Editing a minibinder against a DUF1285 protein

A phenylalanine lay at the heart of the target site, in a hydrophobic patch bordered by charged and polar side chains. The target was a DUF1285 domain-containing protein from Alphaproteobacteria, and the binder was a helical miniprotein of 65 residues. Every structure and binding outcome described here was computed rather than measured.

Target sequence: MSQKEIHNYDIRIATNGDWYHEGSKINRIELVKLFASVLHKKDDNKYWLITPKEEGTIEVDDAPFVITKFDHSGSNNSAKCWFTTNLGEEILLSKINPLRVEIDNQNNPRPYIYVFRGMEALILRSVYYEVVNFAVKDQSGEYGIWSDGSFFRIGYSD

Starting binder sequence: KKKKKKKKKKLSKEDEKEVEELSKHFGPKFISIFEYYAEVYAPNDPELKIFAEKIVEKIKEAEKQ

In silico complex, binder last:
Amino acid sequence: MSQKEIHNYDIRIATNGDWYHEGSKINRIELVKLFASVLHKKDDNKYWLITPKEEGTIEVDDAPFVITKFDHSGSNNSAKCWFTTNLGEEILLSKINPLRVEIDNQNNPRPYIYVFRGMEALILRSVYYEVVNFAVKDQSGEYGIWSDGSFFRIGYSD
Amino acid sequence: KKKKKKKKKKLSKEDEKEVEELSKHFGPKFISIFEYYAEVYAPNDPELKIFAEKIVEKIKEAEKQ
Repeated sequence: MSQKEIHNYDIRIATNGDWYHEGSKINRIELVKLFASVLHKKDDNKYWLITPKEEGTIEVDDAPFVITKFDHSGSNNSAKCWFTTNLGEEILLSKINPLRVEIDNQNNPRPYIYVFRGMEALILRSVYYEVVNFAVKDQSGEYGIWSDGSFFRIGYSD
Repeated sequence: KKKKKKKKKKLSKEDEKEVEELSKHFGPKFISIFEYYAEVYAPNDPELKIFAEKIVEKIKEAEKQ
């Protein structure tokens, strides 16, 4: 009998970026990177591990990746901002990898940067403070950061 | 028939413990993920390839029992 295997992998990615399988933390970063290499966000807004033979869902509390490092160079329209994920992916903030900020039910910012395959990384609070400290005000009065020739709003205004 | 264990690379003590734990923790539904990773990343990270292959081996051994 030939069929596409569809599973629930019983994996959970916590808000802080830690991976769990059946409640046990996966401690080896290389194993986490292995699972992430086949991770996708489908149009149903669910997260899947997909191979040619099998696929299955996992749970993600917020975003499947987190940003642990913020770097920048240049100024104004020549600025470049880089964000590094907990798995070592270095992302240039750009139109291809844009920043967006949501406001949660408690009026707290939830900043994300696009990584790939429909997936984003949550910028951890300590890193976001660095982003806010770097931010400038545009002519509309909104705060944001320049990167790669574009302005990305962080959602504050005076 | 003699066992052909000479192909096994020596893993660190931590790696051996983790392979054992992971093989008990992950069931057969994870085999294709580990195999795909080993096949795709084999030229780039031989140590991680061996790690993934050992996990698959242990899962298959456990399934047969």

That phenylalanine, the target's Phe35, met Phe26 from the binder's first helix and Phe30, Ile33 and Phe34 from its second. The binder's third helix reached the target's Arg28 and Glu30. Each candidate was made by editing the running best, initially the starting binder, and its edits were carried forward only if it took over that place.

The first candidate carried Phe30→Tyr and Ile33→Pro in the second helix. Phe30 had rested against the target's Tyr9, Ile11, His21 and Phe35, and Ile33 against its Tyr9, Phe35 and Leu49. In the modelled complex, this variant bound far less favorably than the running best. It could not be placed reliably, so its contacts were unknown. Proline lacks the backbone hydrogen that a helix needs, and tyrosine adds a hydroxyl that is costly to bury, so either might have been responsible.

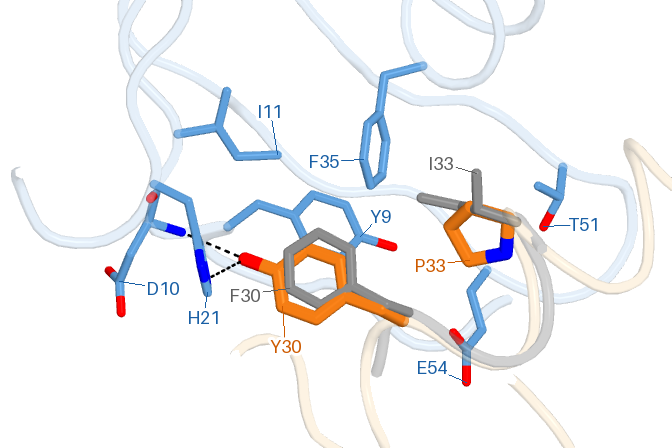
Binder edits Phe30→Tyr and Ile33→Pro, with old side chains in gray, new ones in orange, and target residues including Tyr9, Ile11, His21 and Phe35 in blue. Dashes in these pictures mark polar contacts in a single prediction; only those that persist from model to model count as bonds in the text.

Ile33→Gln came next, replacing only the isoleucine that lay on the target's Tyr9, Phe35 and Leu49. The prediction suggested that it rendered the binder less potent than the running best, and no dependable arrangement of the complex emerged. Glutamine's amide needs hydrogen-bond partners, which this largely nonpolar surface probably could not supply.

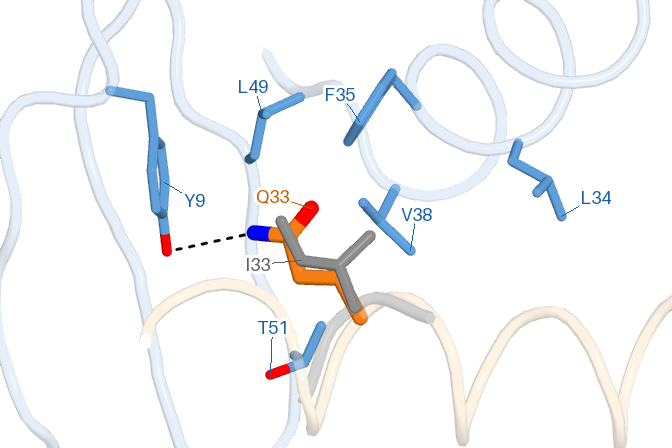
Binder edit Ile33→Gln beside the target's Tyr9, Phe35, Val38 and Leu49.

Phe51→Gly and Ala52→Asn changed the third helix, where Phe51 had leaned on the target's Arg28 and Ala52 had grazed its Leu34. This binder was expected to bind far less avidly than the running best, and its position on the target was uncertain. Glycine removed the ring that met the arginine, and both new residues favor helices less than the old ones, so lost packing and a looser helix were both plausible causes.

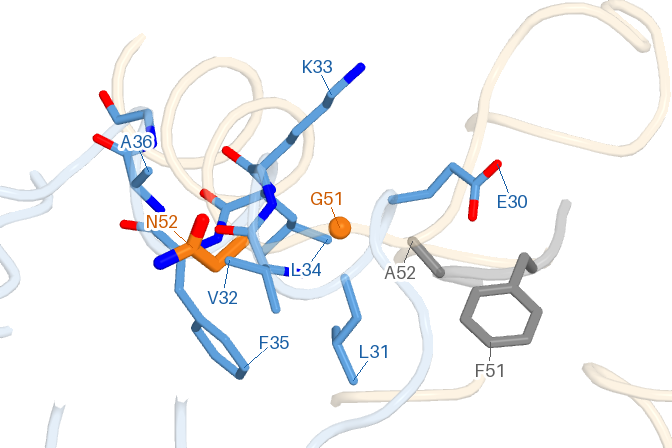
Binder edits Phe51→Gly and Ala52→Asn, overlaid on the earlier design's pose, near the target's Glu30, Leu31 and Leu34.

Another candidate combined Leu22→Gly with Ala52→Gly. Leu22, in the first helix, had touched the target's Leu31, while Ala52 had only just reached its Leu34. Introducing the pair brought a decline in predicted binding, with no trustworthy placement. Glycine offers no side chain for packing and makes a helix more flexible, which could have mattered at either position.

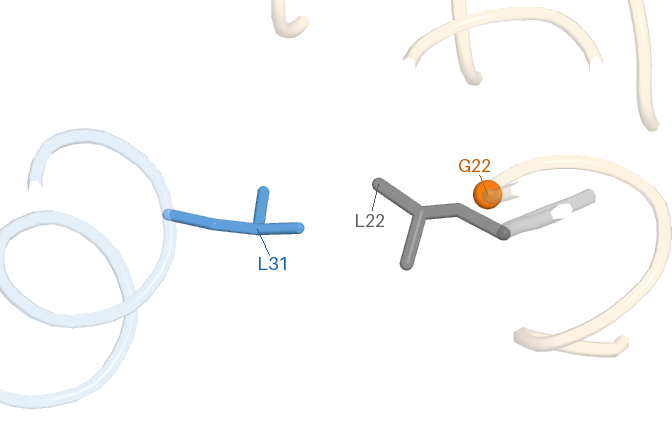
Binder edit Leu22→Gly beside the target's Leu31.

Asp15→Asn, Phe30→Met and Ile33→Arg arrived together. Asp15 had formed a salt bridge with the target's Arg28, and the other two had covered the patch around its Tyr9 and Phe35. For this variant, computed affinity fell steeply, and the contacts could not be established. Neutralizing a salt-bridge partner, exchanging a ring for a flexible chain and putting charge on a hydrophobic surface might each have contributed.

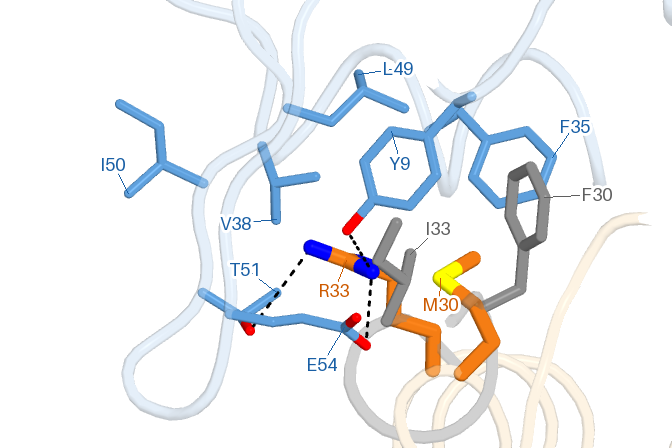
Binder edits Phe30→Met and Ile33→Arg near the target's Tyr9, Phe35 and Leu49.

Phe30→Leu, Phe34→Val and Phe51→Trp replaced a set of phenylalanines. Phe30 had occupied the pocket formed by the target's Tyr9, Ile11, His21 and Phe35, Phe34 had met its Leu31, Leu34 and Phe35, and Phe51 had lain along its Arg28. Under these edits, predicted affinity moved sharply downward, and no convincing pose was found. Leucine and valine probably filled the interface less well despite being hydrophobic, although their effects could not be separated from that of the bulkier tryptophan.

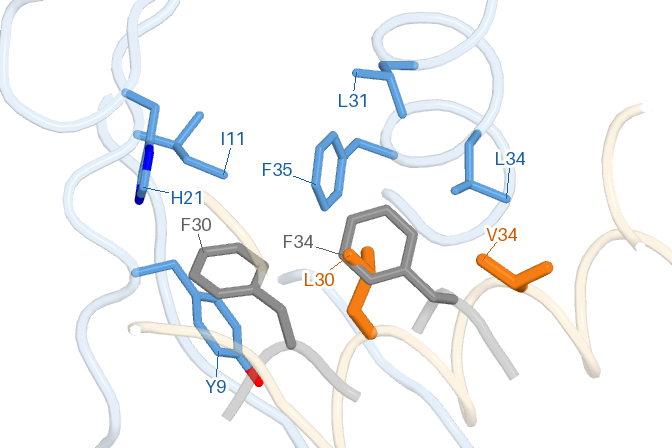
Binder edits Phe30→Leu and Phe34→Val among the target's Tyr9, His21, Leu31, Leu34 and Phe35.

Phe30→Ile changed only the ring that contacted the target's Tyr9, Ile11, His21 and Phe35. In the computed complex, the variant bound less favorably than the running best and had no reliable orientation. Since isoleucine is also strongly hydrophobic, the result suggested that shape mattered: a short, branched chain cannot meet aromatic neighbors as a flat ring does.

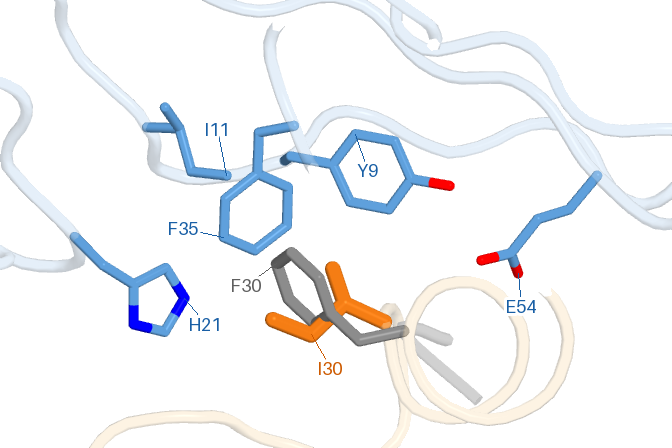
Binder edit Phe30→Ile with the target's Tyr9, Ile11, His21 and Phe35.

Phe30→Val replaced the same ring in the same target pocket. By prediction, it left the binder far less potent than the running best, again without a settled placement. Valine branches like isoleucine but is one carbon smaller, so it presumably left more of the pocket empty.

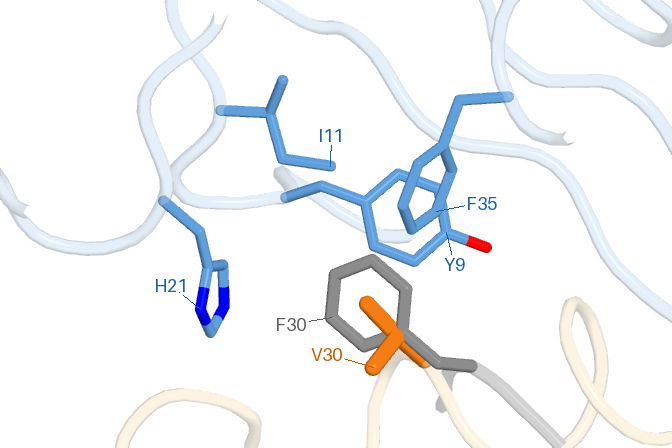
Binder edit Phe30→Val facing the target's Tyr9, Ile11, His21 and Phe35.

Leu48→Phe and Ala52→Val altered the third helix, where Leu48 had rested on the target's Glu30 and Ala52 had brushed its Leu34. This binder was expected to bind far more avidly, and it became the running best. Phe48 kept the contact with the target's Glu30 and reached its Leu34, which Val52 now packed against too. Elsewhere, the binder's Tyr37 gained contact with the target's Ser37, while the binder's Glu18 stopped packing against the target's Arg28. Fuller burial of the target's Leu34 was the likely benefit, though neither edit could be credited alone.

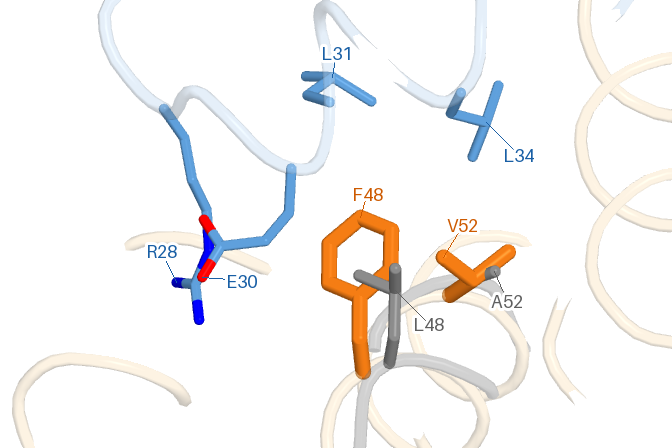
Binder edits Leu48→Phe and Ala52→Val beside the target's Glu30, Leu31 and Leu34.

On that background, Phe30→Trp enlarged the ring lying among the target's Tyr9, Ile11, His21 and Phe35. Introducing it produced a large decline in modelled binding. Tryptophan kept those neighbors, reached the target's Leu49 and hydrogen-bonded to its His21, while the binder's Lys29 lost its packing against the target's Tyr9. These contacts did not explain so large a drop. Perhaps the pocket fitted phenylalanine closely and accepted a bigger ring only with strain.

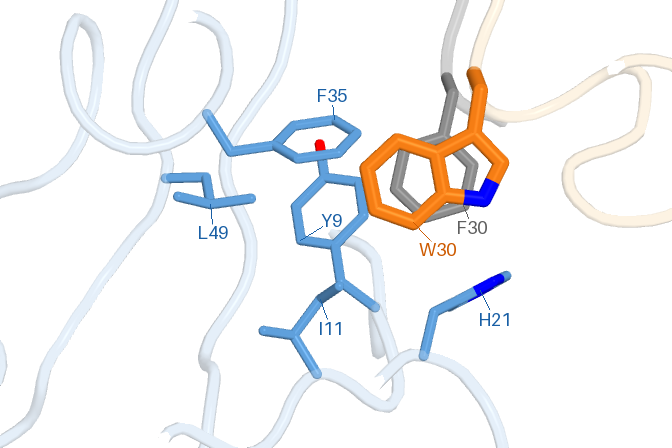
Binder edit Phe30→Trp among the target's Tyr9, Ile11, His21, Phe35 and Leu49.

Lys29→Tyr replaced a second-helix lysine that had hydrogen-bonded to the backbone of the target's Asn8 and lain against its Tyr9. For this variant, predicted affinity declined. The tyrosine touched the target's His7 and Tyr9 but lacked the backbone bond, suggesting that ring packing did not make up for the lysine's polar contact or charge.

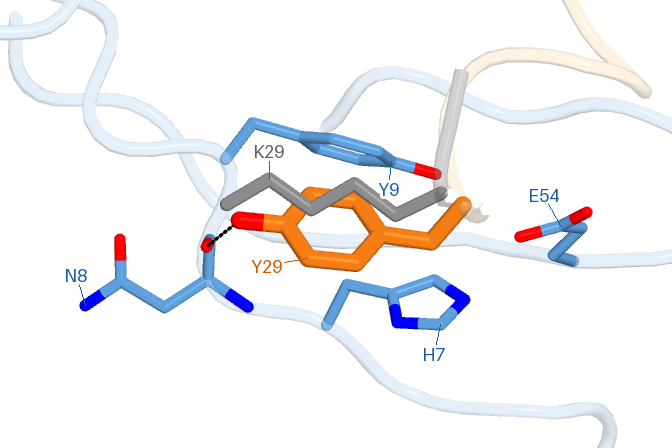
Binder edit Lys29→Tyr near the target's His7, Asn8 and Tyr9.

Ser32→Ala changed a second-helix serine that had touched the target's Lys53 and Glu54 and hydrogen-bonded to the latter. Under this edit, computed affinity moved upward, and the candidate became the running best. Alanine retained only the packing against the target's Glu54, so the contacts did not account for the gain. Its stronger preference for helices may have outweighed a hydrogen bond that water could readily replace.

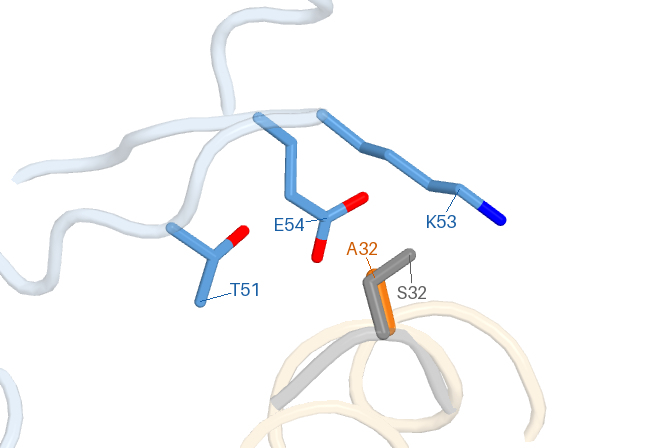
Binder edit Ser32→Ala beside the target's Thr51, Lys53 and Glu54.

Tyr41→Gln, Ala42→Gly and Asp45→Asn altered the end of the second helix and the following loop. Tyr41 had rested on the target's Ser37, Ala42 had made no lasting target contact, and Asp45 had skimmed the target's Glu30. In the modelled complex, this variant bound more favorably and became the running best. None of the new residues touched the target steadily, and the binder's Lys29 moved its hydrogen bond from the backbone of the target's Asn8 to that of its Tyr9. The contacts offered no clear explanation. Removing a negative charge near the target's Glu30 may have helped, but that edit was not tested alone.

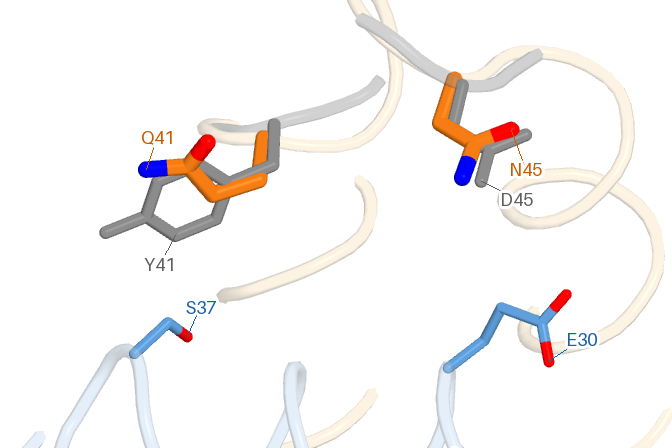
Binder edits Tyr41→Gln and Asp45→Asn with the target's Glu30 and Ser37.

Ala32→Phe, Tyr37→Lys and Phe48→Asn followed. Ala32 had touched the target's Glu54, Tyr37 its Leu34, and Phe48, by now, its Glu30, Leu31 and Leu34. The edits were predicted to render the binder far less potent than the running best, and its docking was unresolved. Lysine and asparagine probably stripped hydrophobic cover from the target's Leu34, while phenylalanine may have been too large for binder position 32.

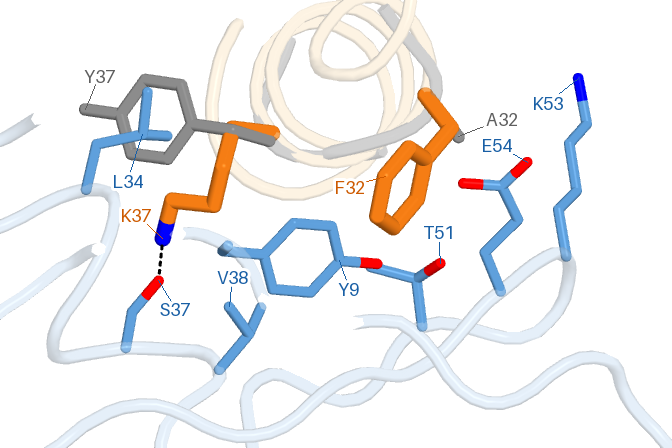
Binder edits Ala32→Phe and Tyr37→Lys near the target's Leu34, Ser37, Lys53 and Glu54.

Lys29→Glu, Phe30→Tyr and Tyr37→Arg all lay in the second helix. Lys29 had packed against the target's Tyr9 and bonded to its backbone, Phe30 had filled its usual pocket, and Tyr37 had covered the target's Leu34. This binder was expected to bind far less avidly than the running best. Its pose shifted, leaving Glu29 just within reach of the target's Glu54, and Tyr30 and Arg37 without stable target partners. The binder's Phe26 and Phe48 also lost the target's Ile26 and Leu31, respectively. Together, the charge reversal and added polarity seemed to have unseated the binding face.

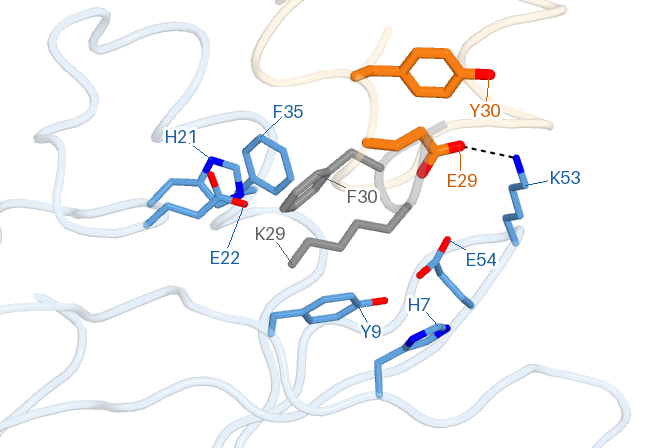
Binder edits Lys29→Glu and Phe30→Tyr with the target's Tyr9, His21, Phe35 and Glu54.

Phe30→Leu, Ile33→Arg and Phe51→His were tried next. Phe30 had touched the target's Tyr9, Ile11, His21 and Phe35, Ile33 its Tyr9, Phe35, Leu49 and Thr51, and Phe51 its Arg28. Introducing these edits gave a large decline in predicted binding, and no reliable pose emerged. An underfilled pocket, a charge on the hydrophobic patch and a smaller ring beside the target's arginine were all possible causes.

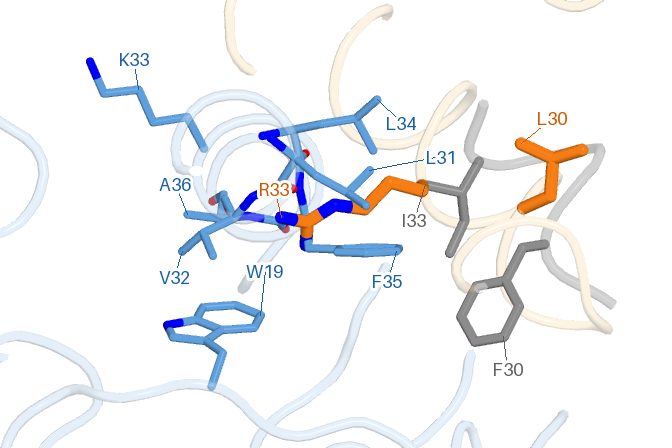
Binder edits Phe30→Leu and Ile33→Arg, overlaid on the earlier design's pose, near the target's Leu31, Leu34 and Phe35.

Another candidate carried His25→Thr, Phe34→Val and Tyr36→Trp. His25 had packed against and hydrogen-bonded to the target's His21, Phe34 had met the target's Leu31, Leu34 and Phe35, and Tyr36 its Val38, Thr51 and Pro52. For this variant, computed affinity dropped far below that of the running best. Thr25 only grazed the target's His21 and Glu22, Val34 made no persistent target contact, and Trp36 kept the target's Val38 and Pro52 but lost Thr51. The binder's Val52 also came away from the target's Leu34. The shorter side chains probably could not span the gap, although no single edit could be blamed.

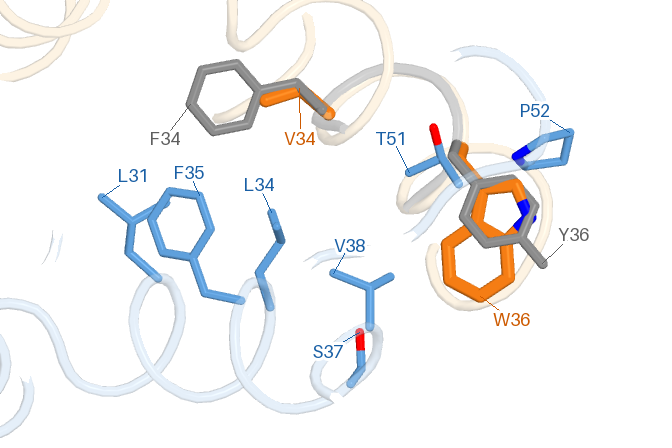
Binder edits Phe34→Val and Tyr36→Trp beside the target's Leu31, Leu34, Phe35, Val38 and Pro52.

The best design overall carried Ser32→Ala, Tyr41→Gln, Ala42→Gly, Asp45→Asn, Leu48→Phe and Ala52→Val. It was predicted to bind far better than the starting binder, with a confidently modelled interface.

Final binder sequence: KKKKKKKKKKLSKEDEKEVEELSKHFGPKFIAIFEYYAEVQGPNNPEFKIFVEKIVEKIKEAEKQ

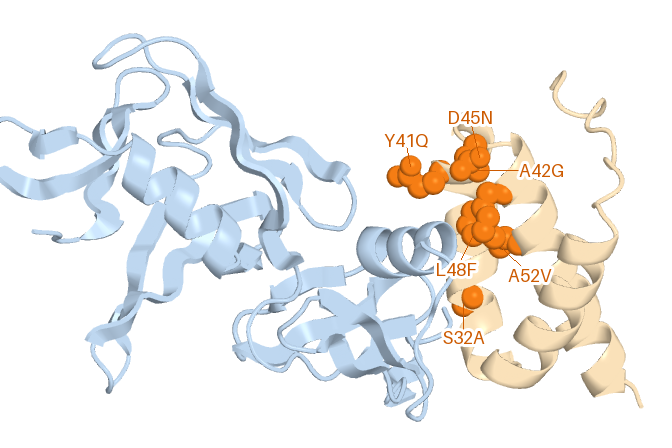
The whole final complex, with the target in pale blue, the binder in pale orange and the side chains that differ from the start as orange spheres.

The predictions favored a binder that surrounded the target's Phe35 with Phe26, Phe30, Ile33 and Phe34. Single edits supported phenylalanine at binder position 30 over both smaller and larger side chains, and isoleucine over polar glutamine at 33. The predictions also favored covering the target's Leu34 with Phe48 and Val52 alongside Tyr37, and keeping lysine at binder position 29 and alanine at 32. The binder's Asp15, Leu22, His25, Tyr36 and Phe51 held the edges, though they were tested only in combinations. The changes that the predictions disfavored were polar or charged side chains on the hydrophobic patch, smaller replacements for the central rings, and, judging from combined edits, proline or glycine at helical positions facing the target.